An acidic patch, an exposed arginine and a stretch of greasy side chains across a strand and a helix: this site on a YlxR family protein from Propionibacteriaceae asks one antibody Fv to handle all three, covering hydrophobic surface while finding partners for any charges it buries.

The target sequence is: MPTRTCVGCRVAAEQDELTRIVVSDGVFIVDAARRLPGRGAYVHPGCVAQAIRSRGVQRTLKVAAVPSDQLDELLRGLAAGSAV

The starting heavy and light variable domains are: VH: DVQLQESGPSLVKPSQTLSLTCSVTGDSVTSGHWSWIRKFPGNRLEYMGYVMKSGRTIYNPSLKSRISITRDTSKNQYYLDLNSVTTEDTATYYCANNSLDYWGQGTLVTVSA VL: DIVLTQSPATLSVTPGNSVSLSCRASQSVYLNLHWYQQKSHESPRLLIKYSSIRDSGIPSRFRGRGRGTRFRLSINSVETEDFGMYFCQQDFGMLLTFGGGTKLEIK

Modelled complex:
Amino acid sequence: MPTRTCVGCRVAAEQDELTRIVVSDGVFIVDAARRLPGRGAYVHPGCVAQAIRSRGVQRTLKVAAVPSDQLDELLRGLAAGSAV
Amino acid sequence: DVQLQESGPSLVKPSQTLSLTCSVTGDSVTSGHWSWIRKFPGNRLEYMGYVMKSGRTIYNPSLKSRISITRDTSKNQYYLDLNSVTTEDTATYYCANNSLDYWGQGTLVTVSA
Amino acid sequence: DIVLTQSPATLSVTPGNSVSLSCRASQSVYLNLHWYQQKSHESPRLLIKYSSIRDSGIPSRFRGRGRGTRFRLSINSVETEDFGMYFCQQDFGMLLTFGGGTKLEIK
């Protein structure tokens, strides 16, 4: 079974438990269907706030030097959805 | 190309369990995520839940105490069980892949005394 | 649950004219908003994925736009084959949800 490390809590989990975020042609995408190629950042729904604080998505996708309103919107949306 | 086909009873009595089968061809039931959706009279769609590649499930909270989605890898099928049905569960039931770009034909299930 | 509200509920149009359908999300779904067409006695058909990307084989008269909480589907020069139900759907959260639908009918 393929596993990935959550960029929030840094614990390995099965891919199916994690949200996948990719960047394609400068656009961040939440790859729910897991059909998009390329490097992904993976995060538990409950660990998004921690991933925001640690900048784990930016480091994993190698975009850490450039602020992105897109990524901020994406991550805040994921955090709000998982607060339940 | 992936093809999905629903099968099961068209009439179920209140309080019984509605059980449907989705037969999958062109892909393995263990290689993707597989969904159940229903369409009520009046054209409202409700996403019921899905079974993941790992075998884990996510259910609509409105159905959580009544719904079960399972699969049989040897038959390449997955299943919907909805317990304790009422007339409000009358709907056309669809199976689909998780990206919802391949859908079954749909099967109307009427819940009536 | 992320609630998707579609408007109008019904849209009457003469073939050849253009229309625009709205979908509003109760919270941000970012780009994870998809559009489906369903004709009578048929299964839903994927039109637009990720807000603006047409699925394979979808005519260019169908165009999607939007991000966050507000999305639109435009149909330029409606053809007789376009009448039917249109649904938006989100997969941003772990639980997928659909909008209530817009019926596109002949005027």

Numbering runs sequentially along each chain. Binder residues are marked heavy or light, and unmarked residues belong to the target. Nothing here is measured: every structure and outcome is a computer prediction. Each design is made from, and compared with, the best so far, called the incumbent.

What comes of light Y30L/D91I? Light Y30, in CDR-L1, hydrogen-bonds to Q70 and the F28 backbone and leans on E73 and L74, while light D91, in CDR-L3, touches A32. The design ranks far lower and is dropped. No reliable pose emerges, so neither swap can be singled out.

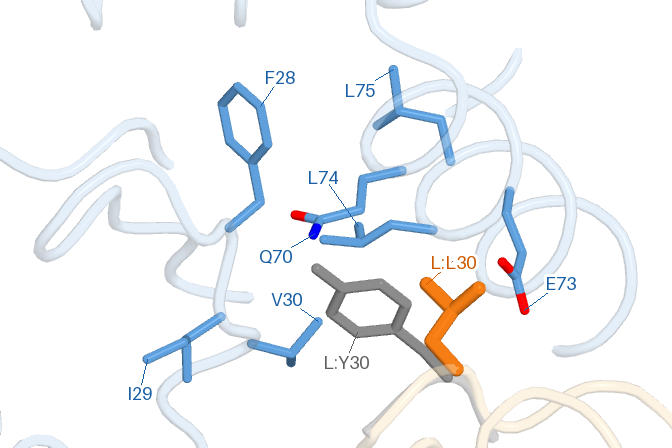
Light Y30L is overlaid on the incumbent's pose near F28, Q70, E73 and L74, with the old side chain gray, the new one orange and target residues blue. Only one of the repeated predictions is pictured each time, with dashes for its possible hydrogen bonds; the text goes by what most predictions agree on, which may be fewer bonds.

How does heavy S54G with light Y30V fare? Heavy S54, in CDR-H2, hydrogen-bonds to D16, and light Y30 sits as before. The ranking is about level, so the incumbent stays. Glycine keeps a backbone bond to D16, valine touches only L74, and light L31 and Y50 gain contacts, which may offset the lost ones.

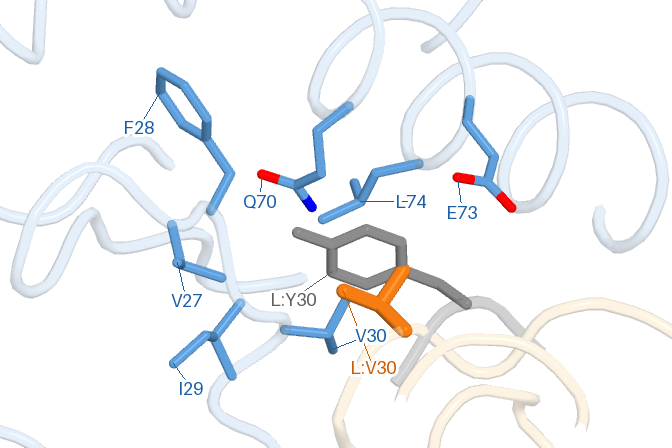
Light Y30V is shown with F28, Q70, E73 and L74.

What about heavy R56K with light N32L? Heavy R56 forms a salt bridge with E17, and light N32 hydrogen-bonds to the V30 backbone. A much weaker binder is expected, and the pair is discarded. The pose is uncertain, but leucine's side chain cannot supply that hydrogen bond, a plausible cost.

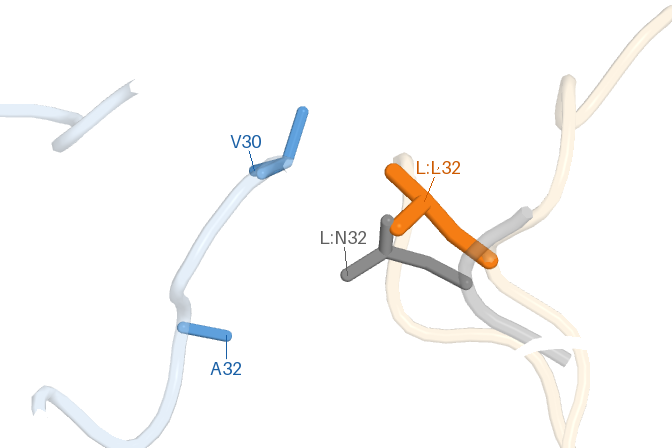
Light N32L is overlaid on the incumbent's pose beside V30 and A32.

Where does heavy H33Q with light Y50L land? Heavy H33, in CDR-H1, grazes D16, and light Y50, in CDR-L2, rests on I29. This design ranks higher and becomes the incumbent. Glutamine settles against D16 and leucine reaches both I29 and L36, while light L31 gains I29 and heavy S99 gains A33. Better hydrophobic fit may outweigh the hydrogen bonds lost at heavy S54 and light Y30.

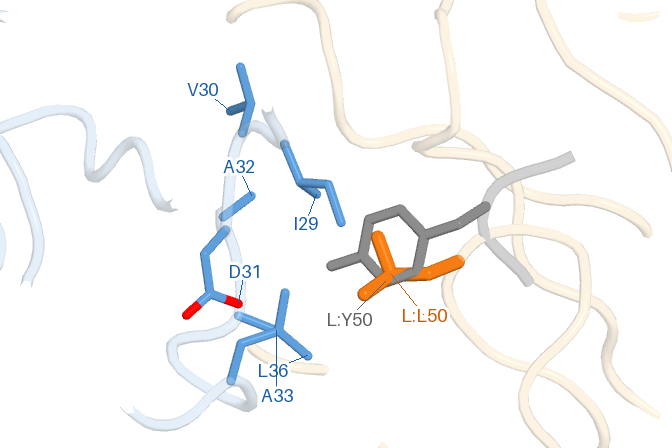
Light Y50L is shown with I29, A33 and L36.

What follows from heavy K53H/S99D with light N32R? Heavy K53 touches M1 and bonds to D16 through its backbone, heavy S99 meets A33 and R35, and light N32 holds the V30 backbone. The ranking falls steeply, and the incumbent remains. The antibody adopts a different pose, with histidine against R55, aspartate skimming Q50, and arginine on C47 and Q50, near the like-charged R53. The original site apparently cannot accommodate this combination.

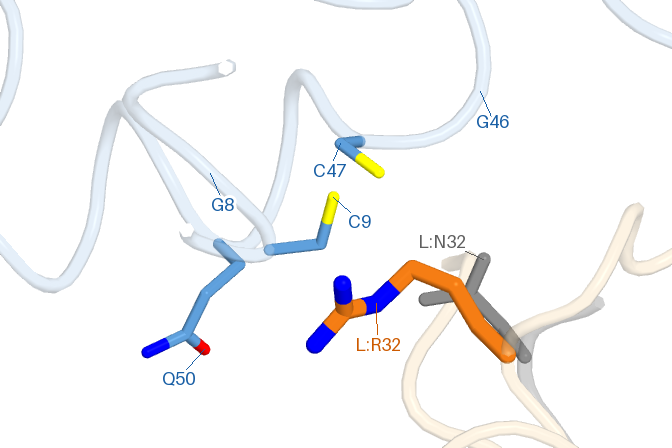
Light N32R appears near C47 and Q50, with the old binder laid onto the new pose.

What does light Y30R/F92Y do? Light Y30 now lies on E73 and L74, and light F92 nestles among V30, L74, G77 and L78. It is expected to be a far weaker binder and is set aside. Yet arginine gains a salt bridge with E73 and hydrogen bonds to Q70 and F28, and tyrosine bonds to the L74 backbone. These contacts do not explain the drop, though burying polar groups in a greasy patch may be costly.

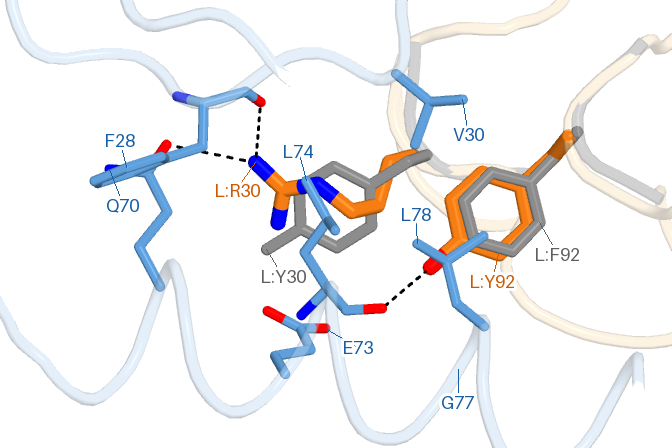
Light Y30R/F92Y is shown with V30, E73, L74 and L78.

How about heavy M52N/K53I with light D91M? Heavy M52 lies against D16 and E17, heavy K53 against M1 and D16, and light D91 against A32. The trio ranks far lower and is rejected. No dependable complex is predicted, though removing a positive charge beside the acidic patch could contribute.

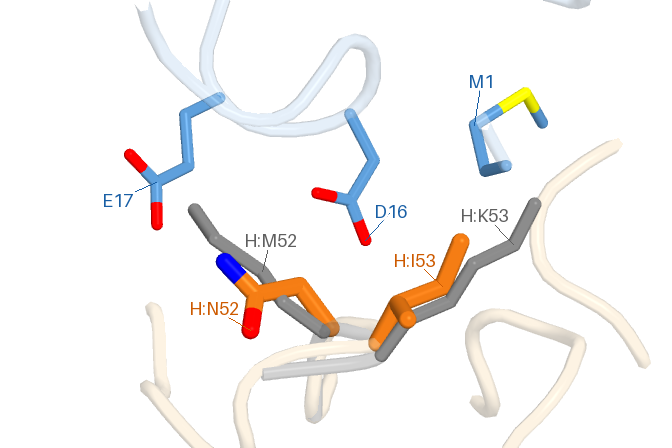
Heavy M52N/K53I is overlaid on the incumbent's pose near M1, D16 and E17.

What is the effect of heavy S54T/D101N? Heavy S54 now only brushes D16 and E17, and heavy D101, in CDR-H3, brushes R35. The design ranks lower and goes no further. Threonine reaches E14, but asparagine has no lasting contact, suggesting that a negative charge near R35 helps even at a distance.

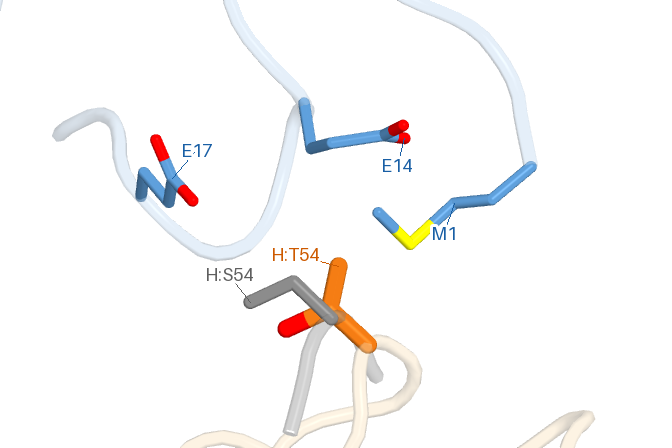
Heavy S54T is shown with M1, E14 and E17.

What happens with heavy Q33K and light L50I/F92T? Heavy Q33 touches D16, light L50 covers I29 and L36, and light F92 fills its helix-side pocket. Predicted binding is much weaker, so none is kept. The placement is unresolved, but threonine probably leaves much of the ring's space empty.

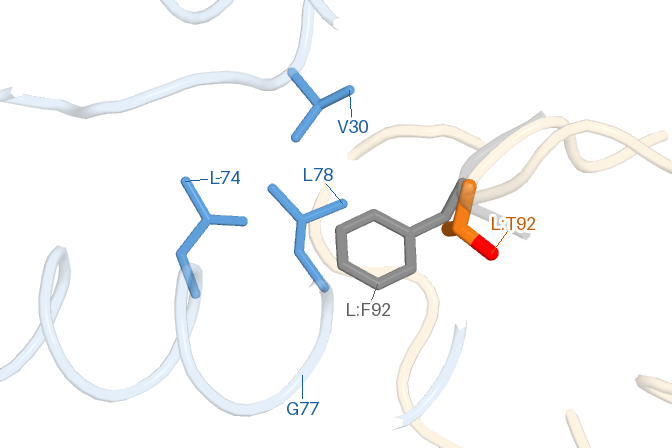
Light F92T is overlaid on the incumbent's pose among V30, L74, G77 and L78.

And heavy R56Y with light N32Y? The old residues pair with E17 and the V30 backbone, respectively. The incumbent stays, as this design ranks far below it. There is no trustworthy pose to inspect, but one ring removes a charge and the other may crowd the strand.

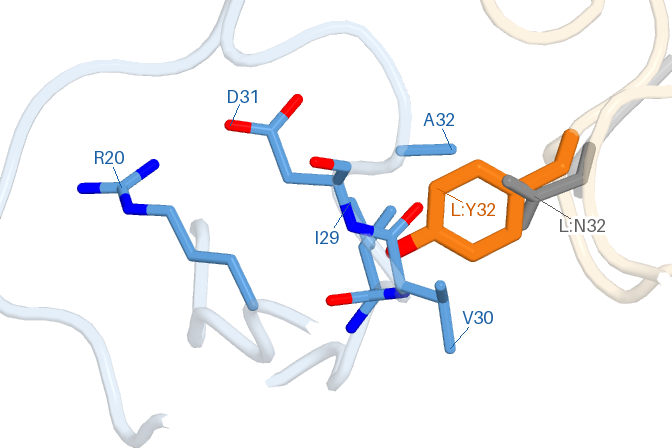
Light N32Y is overlaid on the incumbent's pose near I29, V30 and A32.

Where does heavy D101T with light Y30L end up? Heavy D101 sits at the edge of R35, and light Y30 covers E73 and L74. A weaker binder is expected, and both swaps are dropped. The new residues keep the same neighbours, and light R67 gains a salt bridge with E73, but light L31 loses I29. That loss or the missing acid could be responsible.

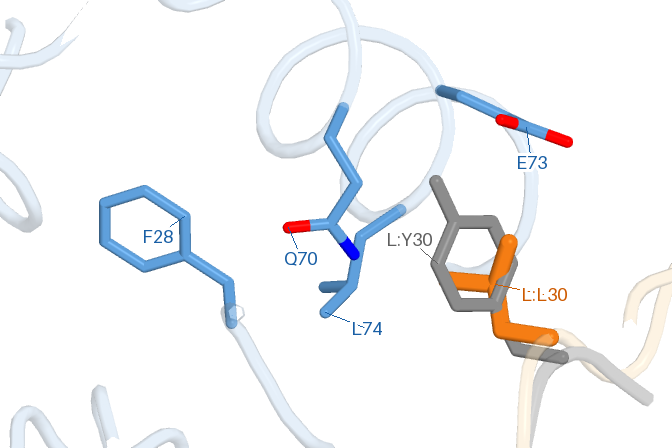
Light Y30L is shown with F28, Q70, E73 and L74.

What does light K49A/I53R bring? Light K49, a framework residue, presses its positive charge close to R35, while light I53 has no consistent contact. The design ranks higher and takes over as incumbent. Alanine still touches R35, and arginine hydrogen-bonds to S24 and lies along L36. Relief of charge repulsion and the added reach are both plausible causes.

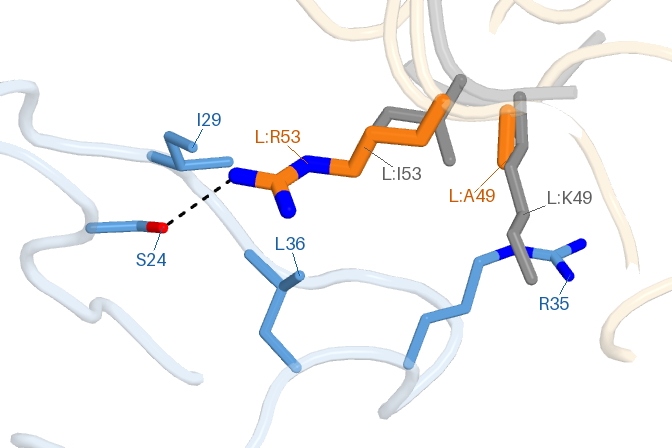
Light K49A/I53R is shown with S24, I29, R35 and L36.

How do heavy K53R/D101Y and light D91N perform? Heavy K53 contacts D16, heavy D101 now forms a salt bridge with R35, and light D91 touches A32. Together they rank lower and are not kept. Arginine gains a salt bridge with D16 and asparagine keeps A32, but tyrosine only skims R35, and light A49 and R53 lose hold of R35 and L36. The losses there seem to outweigh the gains.

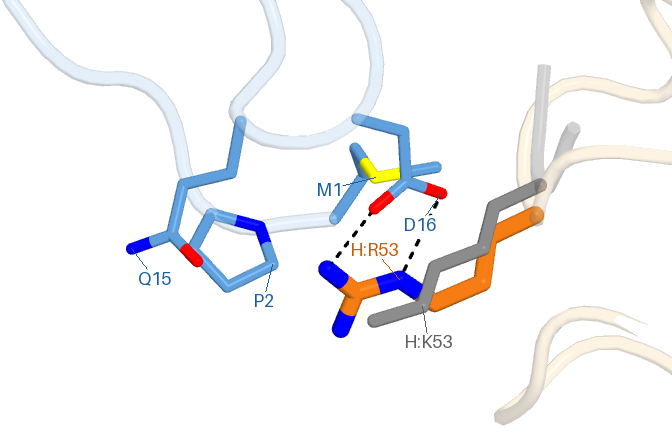
Heavy K53R is shown with M1, Q15 and D16.

What of heavy Y50F with light D91E? Heavy Y50 makes glancing contact with D16, and light D91 abuts A32. Expected binding weakens sharply, leaving the incumbent in place. With no credible pose the cause is unclear, but keeping the charge at light 91 is not enough to rescue this pair.

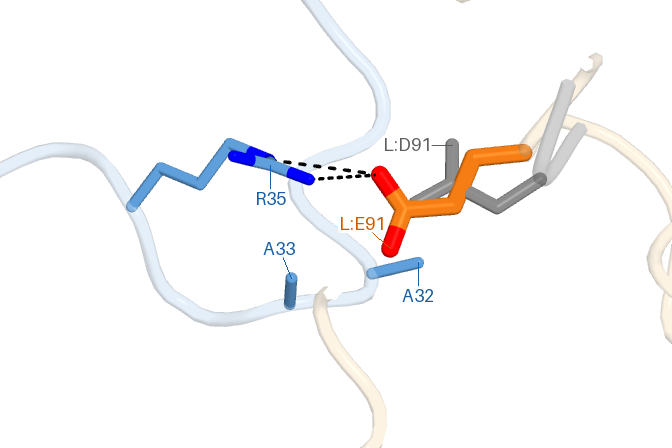
Light D91E is shown with A32, A33 and R35.

What results from light L31I/F92R? Light L31 rests on I29, and light F92 on V30, L74, G77 and L78. The design ranks far lower and is abandoned. Its pose is indeterminate, though a charged group is probably a poor fit for the phenylalanine's nonpolar surroundings.

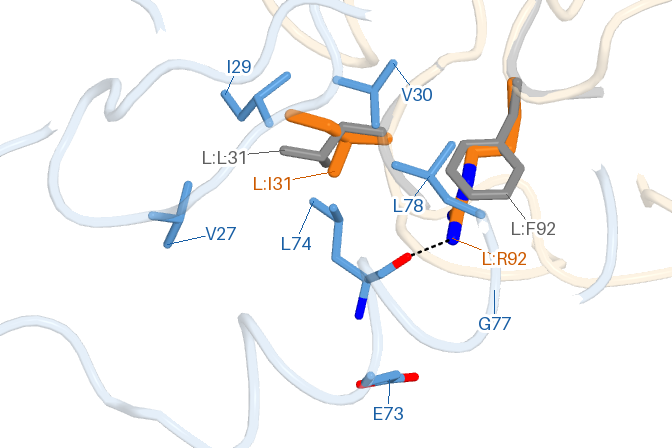
Light L31I/F92R is shown with I29, V30, L74 and L78.

How does heavy K53T with light D91G compare? The old residues contact D16 and A32, respectively. This is expected to be a much weaker binder, so the incumbent holds. No clear binding mode appears; the lost lysine charge or a more flexible CDR-L3 might be the cause.

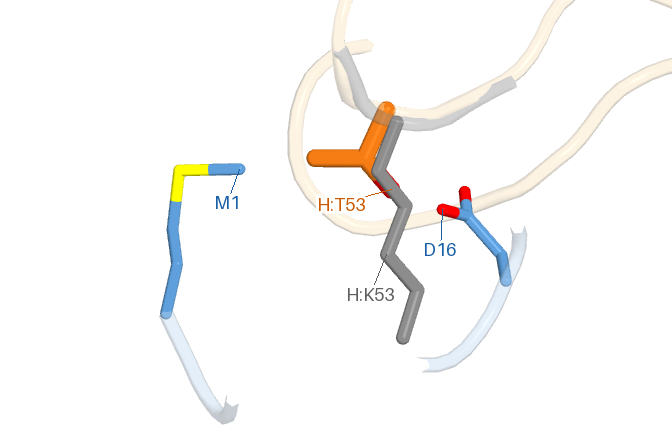
Heavy K53T is overlaid on the incumbent's pose beside M1 and D16.

What comes of heavy M52K with light Y30F/L31M? Heavy M52 touches D16, light Y30 lies on E73 and L74 and bonds to the E73 backbone, and light L31 touches I29. The design ranks higher and is the new incumbent. Lysine forms a salt bridge with E17, phenylalanine extends to G77, and methionine keeps I29, although heavy Q33 loosens from D16. Matching charge at one patch and nonpolar surface at the other may both help.

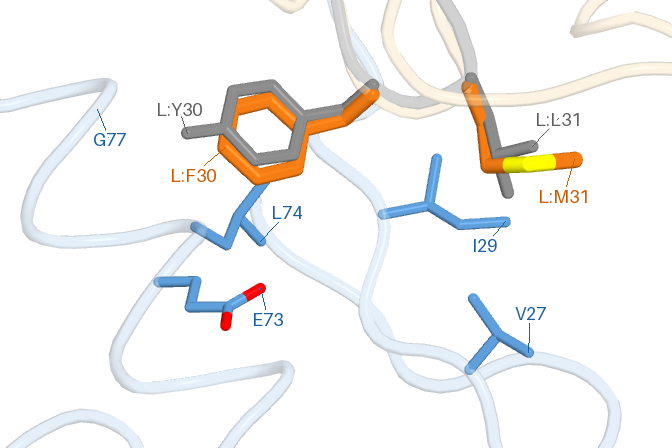
Light Y30F/L31M is shown with I29, E73, L74 and G77.

What about heavy Q33Y with light L50V? Heavy Q33 now just grazes D16, while light L50 spans I29 and L36. The pair ranks lower and is left behind. Tyrosine gains a hydrogen bond to D16, but valine reaches only L36, so uncovering I29 is the likelier cost.

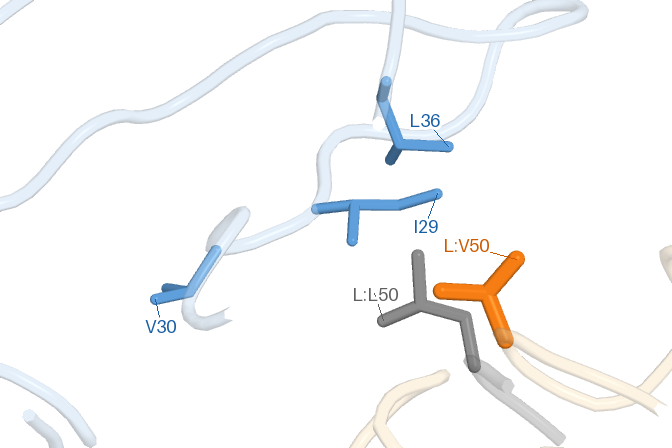
Light L50V is shown with I29, V30 and L36.

The best design overall carries heavy H33Q/M52K and light Y30F/L31M/K49A/Y50L/I53R. It ranks far higher than the start, with a confidently predicted interface.

Its sequences are: VH: DVQLQESGPSLVKPSQTLSLTCSVTGDSVTSGQWSWIRKFPGNRLEYMGYVKKSGRTIYNPSLKSRISITRDTSKNQYYLDLNSVTTEDTATYYCANNSLDYWGQGTLVTVSA VL: DIVLTQSPATLSVTPGNSVSLSCRASQSVFMNLHWYQQKSHESPRLLIALSSRRDSGIPSRFRGRGRGTRFRLSINSVETEDFGMYFCQQDFGMLLTFGGGTKLEIK

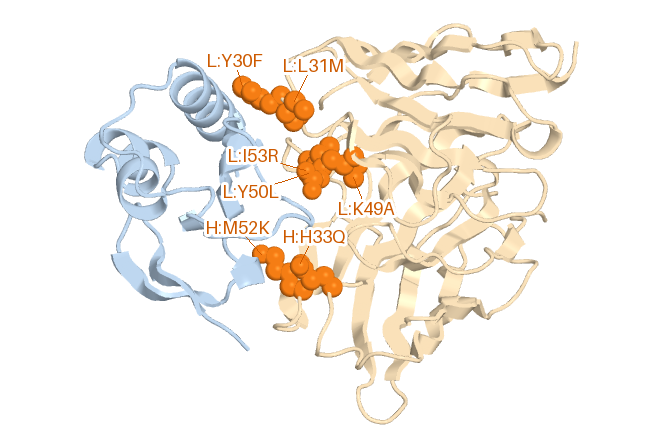
The final complex shows the target in pale blue, the binder in pale orange and the side chains that differ from the start as orange spheres.

Because swaps always come in groups, what this target wants is inferred from patterns. The predictions favor a hydrophobic light-chain core: phenylalanines at light 30 and 92 against the helix around L74 and G77, methionine at light 31 on I29, and leucine at light 50 spanning I29 and L36. They also favor keeping light N32 on the V30 backbone and light D91 beside A32, since every design that changes either ranks lower.

Around that core, the predictions favor complementary charge: lysines at heavy 52 and 53 by D16 and E17, and aspartate at heavy 101 facing R35. Heavy S99 also holds R35, a small neutral residue suits light 49, and arginine at light 53 reaches L36. They suggest avoiding polar replacements for light F92, branching close to the backbone at light 50, positive charge next to R35, and new hydrogen bonds bought at the expense of hydrophobic fit.